A nanobody against the putative septation protein SpoVG

The starting design was a 122-residue nanobody (VHH) directed at the bacterial putative septation protein SpoVG. All structures here were modelled, so every effect on binding is a prediction and not a measurement.

Target sequence: MNITEVKIFPRAAAEGEDQKLKAYASITFDESFVVWGLKVIDGKNGLFVVMPSRKLSDGTFKDIAHPLNNETRGQIEKLVLDKYSNITQGSEERAQ

Starting design: QWQLVESGGGLVQAGGSLRLSCTASGFTLSTYRNGWYRQTAGNEREWVAAIGYGDVTNYADSVKGRFTISRDNAKNTVYLQMNSLKPEDTAVYYCAAYYYNGDDYDLEVKYWGQGTPVTVSS

Predicted structure:
């Protein structure tokens, strides 16, 4: 199962909003299946990626889509963060 | 029962190098993101470096270019290679395993190590 596309949707937080959520993302597998709603977060320990999730009635969160092995988990984080960096780095250079 | 055990700390001259190791038992380290923190007397623990899924790394500005985090999943071990050490790097170093709880846009530490002291003399 191969990731064939990554899309990044950068987010600009309004004043007073949480500045840690930097983007939403989508990933496409084998040109055939898309998962939407991944988040790119710049937390106190740097950038990381989380799967789309929903809050349950007991206040906990469950991923609605998630990898089943560490190889796929690593591919998702690596590819999403690489794409995010390329888009934001390229945009900053172009804007200057 | 779980453990995170750091090793490799000690006394070193400024400009020298040390390699810290942190080995997990009772759980698989690679199911978490991992990191290193440090603490000086009278201060809160300071984040140093993190390694995420796919070995994506992040560093605090104060150590970027001098420290390298890595891991060996077969040995259930995470490392911190510390080069060009300075007296301000003197601290107790802790390894950590993180998880994301879904709520606050930050990783939380699930497991802490016991710490390994590092002293960098001038």

Residues are numbered sequentially along each chain, not by an antibody scheme. From CDR1, R33 lay against target F48, hydrogen-bonded to the backbone of target V49 and formed a salt bridge with target E77, while S30 hydrogen-bonded to target N70. From CDR2, Y53 and V56 covered the target's helical residues R73, E77, K78 and L81, and N58 bonded to the backbone of target L47. Framework W47 and CDR3 Y98 met target N45.

Further along CDR3, Y100 rested on the target's strand residues I41, F48 and V50, with L107 also against F48. Binder D103 touched target F61, Y105 lay across target D18, K20, L21 and I41, and D106 engaged the target's loop lysines K20 and K44. Each mutant was made from and compared with the best design so far, called the reference.

Mutant 1. Introducing R33Y and D106T gave a decline in predicted binding. Y33 still met target F48 and hydrogen-bonded to E77, but the salt bridge and the bond to the target's V49 backbone were gone. T106 only grazed target K20, giving up its charge pairing and the bond to the target's K44 backbone. Both edits removed a complementary charge, so either could have caused the decline.

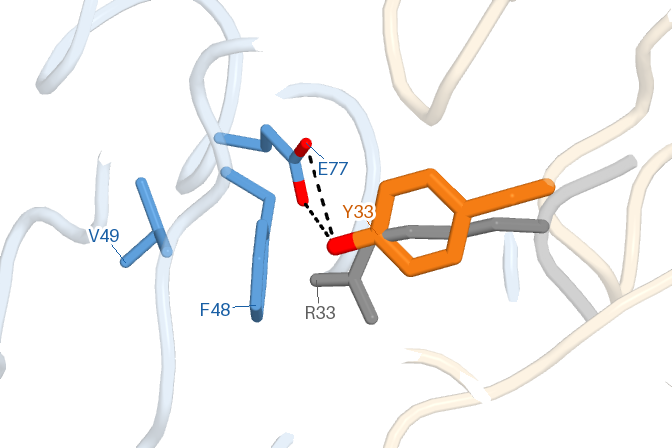
R33Y beside target F48, V49 and E77, with the old side chain in gray, the new one in orange and target residues in blue. The close-ups each come from a single predicted structure, whose polar contacts are dashed; the text counts only contacts that most of the models share.

Mutant 2. G52R with L107E, compared with the reference, was predicted to reduce affinity sharply. Binder G52 had brushed target E77, and L107 had leaned on target F48. The mutant could not be placed reliably, leaving no new contacts to read. Crowding by the arginine and a charge beside an aromatic ring were both plausible causes.

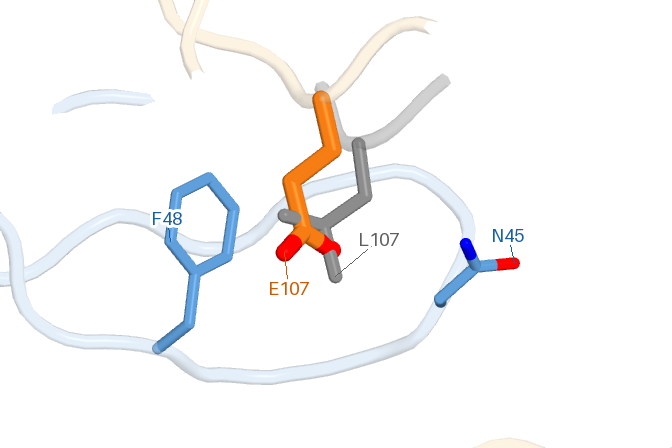
L107E with target N45 and F48.

Mutant 3. The binder with A50N was expected to bind about as avidly as the reference. The CDR2 alanine had scarcely reached target N45, whereas asparagine hydrogen-bonded to its backbone. That bond may only have repaid the cost of taking the amide out of water. The edit was not kept.

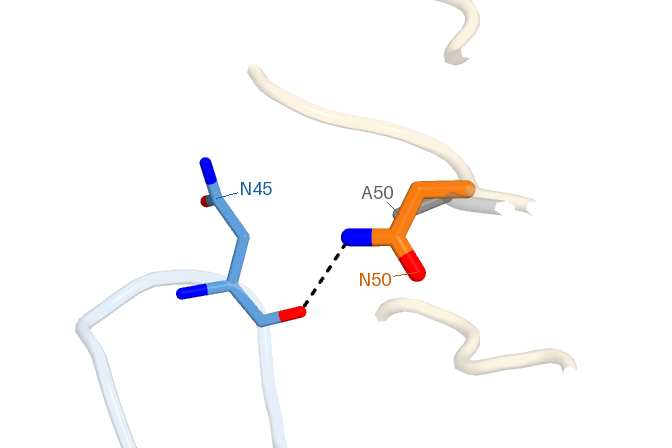
A50N with target N45.

Mutant 4. Against the target, the Y100A form was predicted to perform far worse than the reference. Tyrosine had spanned target I41, F48 and V50, but alanine reached only F48. Binder D106 also lost its packing on target K20 and its hold on K44. The ring apparently both covered a hydrophobic patch and helped position the rest of CDR3.

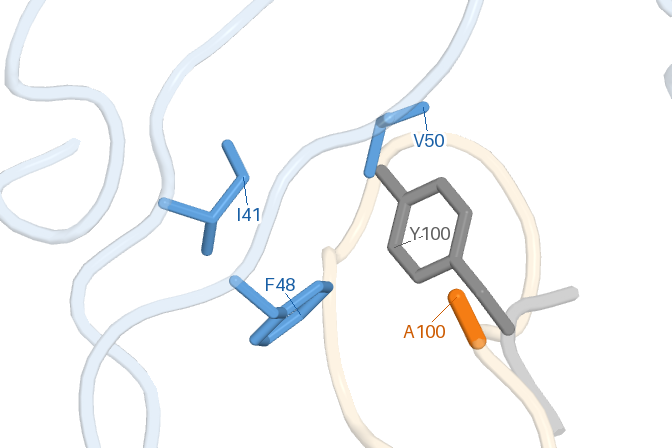
Y100A with target I41, F48 and V50.

Mutant 5. Under Y100M and N101Y, the modelled interface became much weaker. The edits put a flexible chain in place of the ring over target I41, F48 and V50, and enlarged a residue that had only skimmed target F61. No dependable binding arrangement emerged, so contacts could not explain the loss or assign it to one edit.

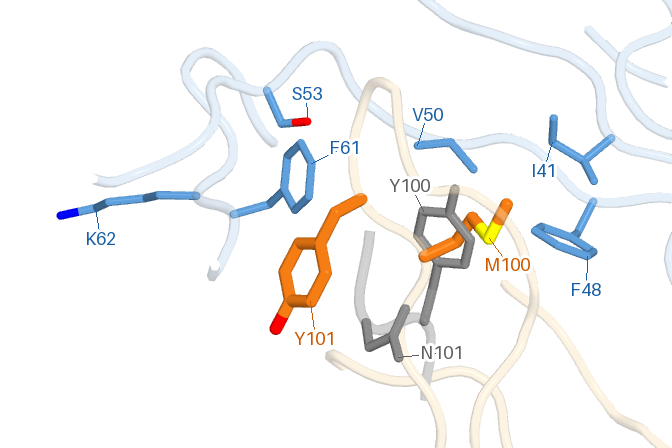
Y100M and N101Y with target I41, F48, V50, S53, F61 and K62.

Mutant 6. Introducing Y105N brought a drop in computed binding. The asparagine stayed against target K20 and I41 and formed a hydrogen bond to D18, but no longer reached target L21. The new polar bond seemingly did not make up for the broader surface of the ring.

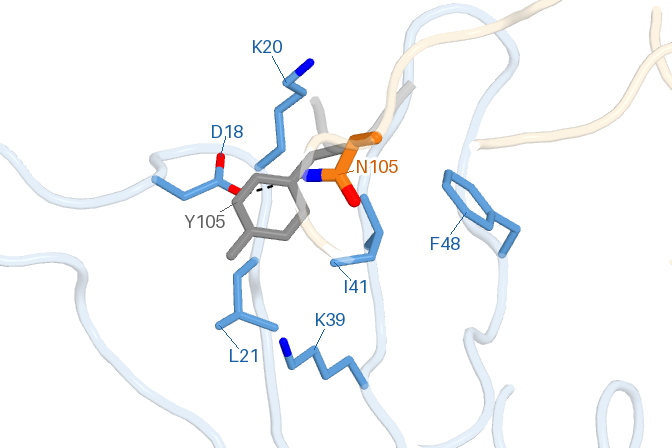
Y105N with target D18, K20, L21, K39, I41 and F48.

Mutant 7. D106T with L107Y was predicted to lower affinity relative to the reference. T106 made no lasting contact where aspartate had held target K20 and K44, and Y107 lay on target K44 and N45 instead of F48. Hydrogen bonds from binder S30, R33 and Y53 also disappeared, suggesting that the pair disturbed the fit beyond CDR3.

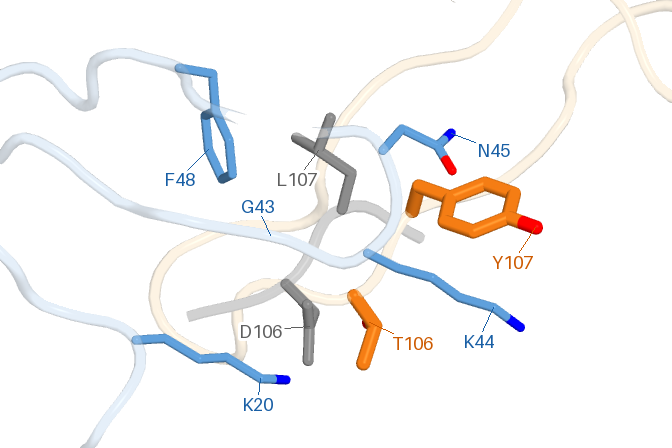
D106T and L107Y with target K20, G43, K44, N45 and F48.

Mutant 8. The binder with G102K was expected to bind more avidly than the reference. This CDR3 glycine had hardly met target F61, whereas lysine lay against the ring and formed a salt bridge with target D63. A hydrocarbon stem ending in a positive charge appeared well suited to these aromatic and acidic neighbours. Binder D104, Y105 and D106 gained contacts with target K20, K39 and G43, respectively, while D103 left target F61 and Y105 left target L21. This mutant became the reference.

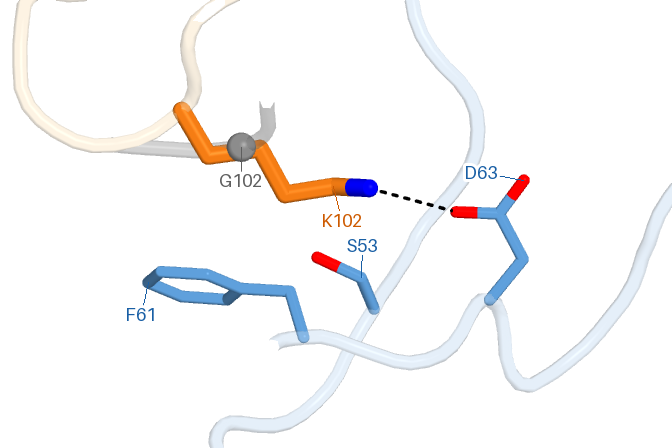
G102K with target S53, F61 and D63.

Mutant 9. The form with N58Q and K102R performed far worse than the reference in the predictions. Q58 kept the contact with target G46 and the bond to the L47 backbone, and added packing on L47. R102 met target F61 and D63 as lysine had. Elsewhere, the reference's contact between binder V56 and target E77 was lost, as was its salt bridge between binder E108 and target K44. Contacts at the edited positions did not explain so large a fall.

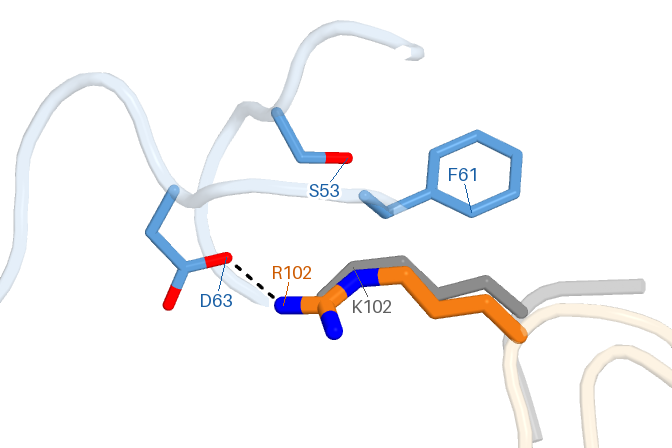
K102R with target S53, F61 and D63.

Mutant 10. Under D106N, the interface was predicted to weaken. In the reference, D106 formed salt bridges with target K20 and K44, bonded to the K44 backbone and touched target G43. Asparagine, similar in size but neutral, merely brushed K20, and binder L107 and E108 lost their links to target K44. The negative charge therefore seemed to be what secured these lysines.

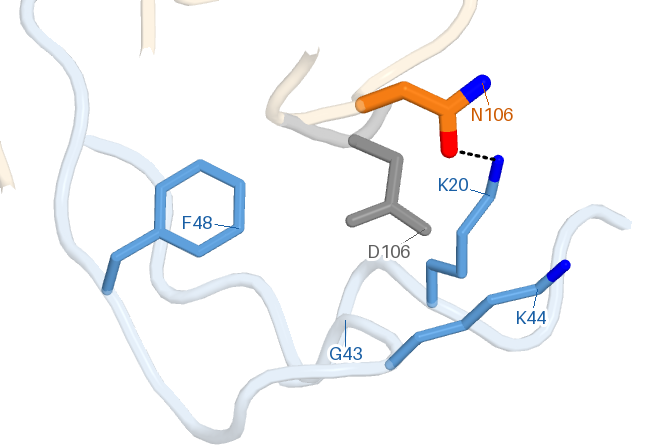
D106N with target K20, G43, K44 and F48.

Mutant 11. Introducing K102G and L107V produced a decline in modelled binding. The return to glycine removed the salt bridge to target D63 and most of the residue's contact with F61. The shorter V107 lost leucine's contact with target F48 and its backbone hydrogen bond to K44, and binder Y100 shifted from target I41 toward G43 and N45. Undoing G102K probably contributed, leaving the valine's share uncertain.

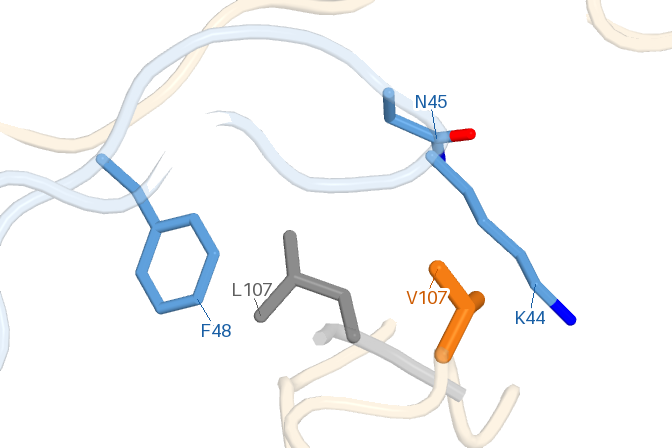
L107V with target K44, N45 and F48.

Mutant 12. R33H, set against the reference, was predicted to reduce affinity greatly. Histidine stayed on target F48 and hydrogen-bonded to E77, but made neither the salt bridge nor the bond to the target's V49 backbone. Binder V56 and E108 also lost their contacts with target E77 and K44. A short, mostly neutral ring appeared unable to replace arginine's reach and charge.

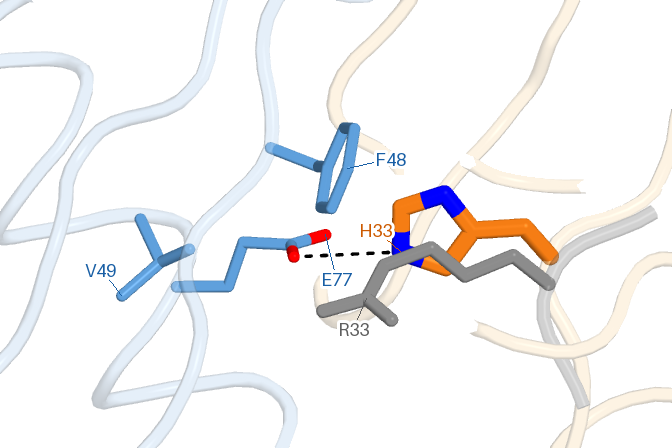
R33H with target F48, V49 and E77.

Mutant 13. The binder with K102W and L107Y was expected to bind far less avidly than the reference. The edits removed the charge that had paired with target D63 and enlarged the residue beside target K44 and F48. The added bulk may not have fitted, but the modelled placement was too uncertain to show a cause.

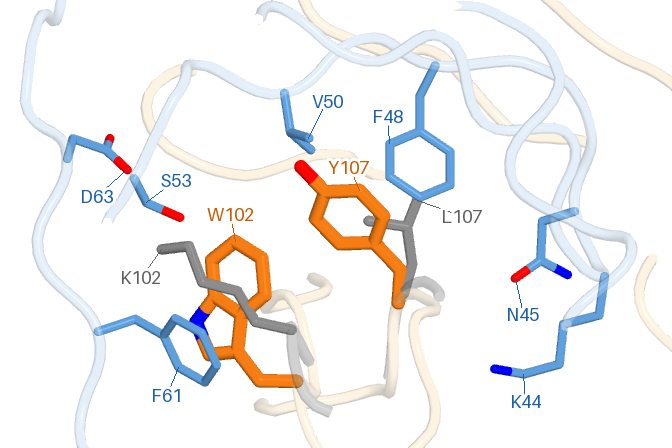
K102W and L107Y, laid onto the earlier design's pose, with target K44, N45, F48, V50, S53, F61 and D63.

Mutant 14. Against the target, the form with S30L and Y98L was predicted to perform better than the reference. In CDR1, L30 rested against target N70 in place of serine's hydrogen bond. In CDR3, L98 only grazed target N45, where tyrosine had packed, and binder Y105 lost touch with target D18. Added packing at binder position 30 may have helped, but the contacts gave no clear explanation and neither edit was tested alone. Both were carried into the new reference.

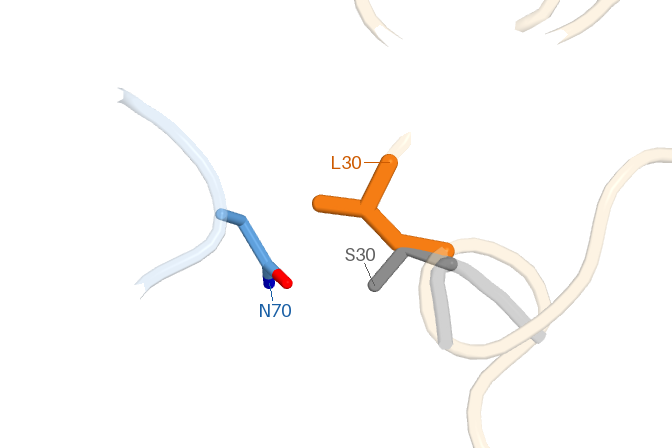
S30L with target N70.

Mutant 15. Under R33F, the computed interface became much weaker. Phenylalanine preserved the contact with target F48 but had no polar group to offer E77 or the V49 backbone. The backbone of binder Y53 also lost its hydrogen bond to target E77. Packing alone seemed insufficient at this position.

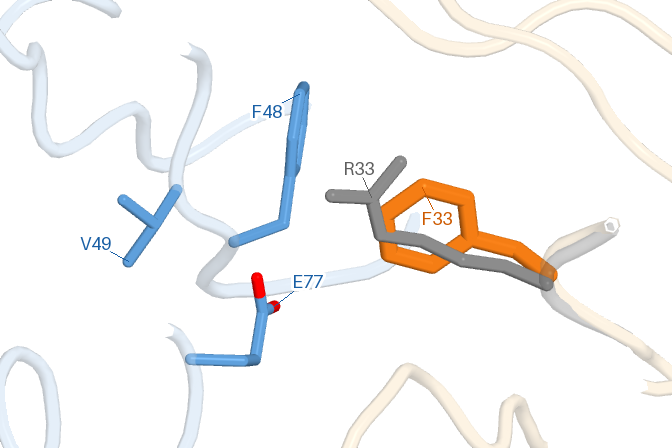
R33F with target F48, V49 and E77.

Mutant 16. Introducing R33S and Y59K gave a large decline in predicted binding. Serine kept none of arginine's contacts with target F48, V49 and E77, and binder V56 also came away from E77. Position 59 in CDR2 had no persistent target contact before or after. Given the other edits at position 33, the missing arginine was the likelier cause, although Y59K was not isolated.

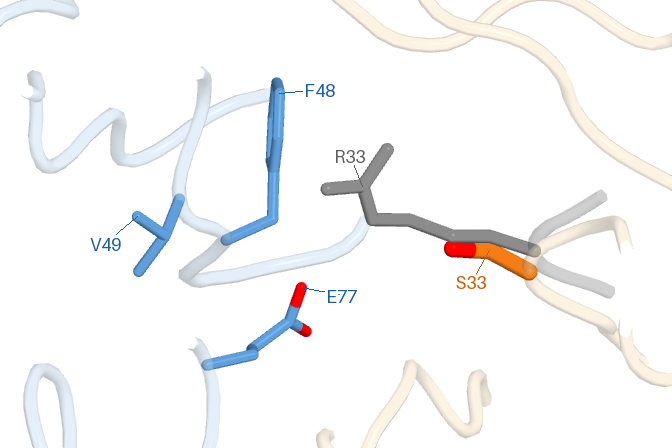
R33S with target F48, V49 and E77.

The best design overall was mutant 14, carrying S30L, Y98L and G102K. It was predicted to bind far better than the starting design, and its interface was modelled with confidence.

Final design: QWQLVESGGGLVQAGGSLRLSCTASGFTLLTYRNGWYRQTAGNEREWVAAIGYGDVTNYADSVKGRFTISRDNAKNTVYLQMNSLKPEDTAVYYCAALYYNKDDYDLEVKYWGQGTPVTVSS

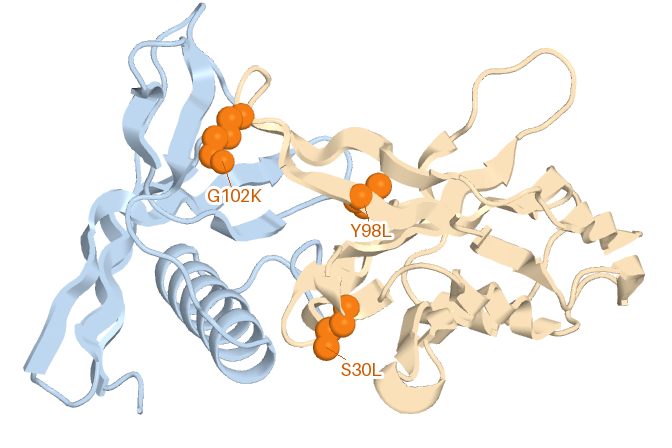
The whole final complex, with the target in pale blue, the binder in pale orange and the side chains that differ from the start as orange spheres.

For this target, the predictions favored a binder that covers the hydrophobic strand surface and matches the charges around it. That meant arginine at binder position 33 to span target F48, the V49 backbone and E77, lysine at 102 to lie on target F61 and pair with D63, and aspartate at 106 between target K20 and K44. Tyrosine was preferred at binder position 100, over target I41, F48 and V50, and at 105, beside target I41. Leucines at binder positions 30 and 98 were favored as a pair. Leucine at 107, against target F48, looked worth keeping, although it was only ever changed alongside another residue.

The predictions disfavored removing the charge at binder positions 33 or 106 and shrinking the rings at 100 or 105. They also went against the paired edits that put new aromatic bulk at 101, 102 or 107, against G52R with L107E, and even against the conservative pair N58Q and K102R. An added hydrogen bond brought no clear predicted gain by itself, and did not compensate for a lost salt bridge or aromatic ring.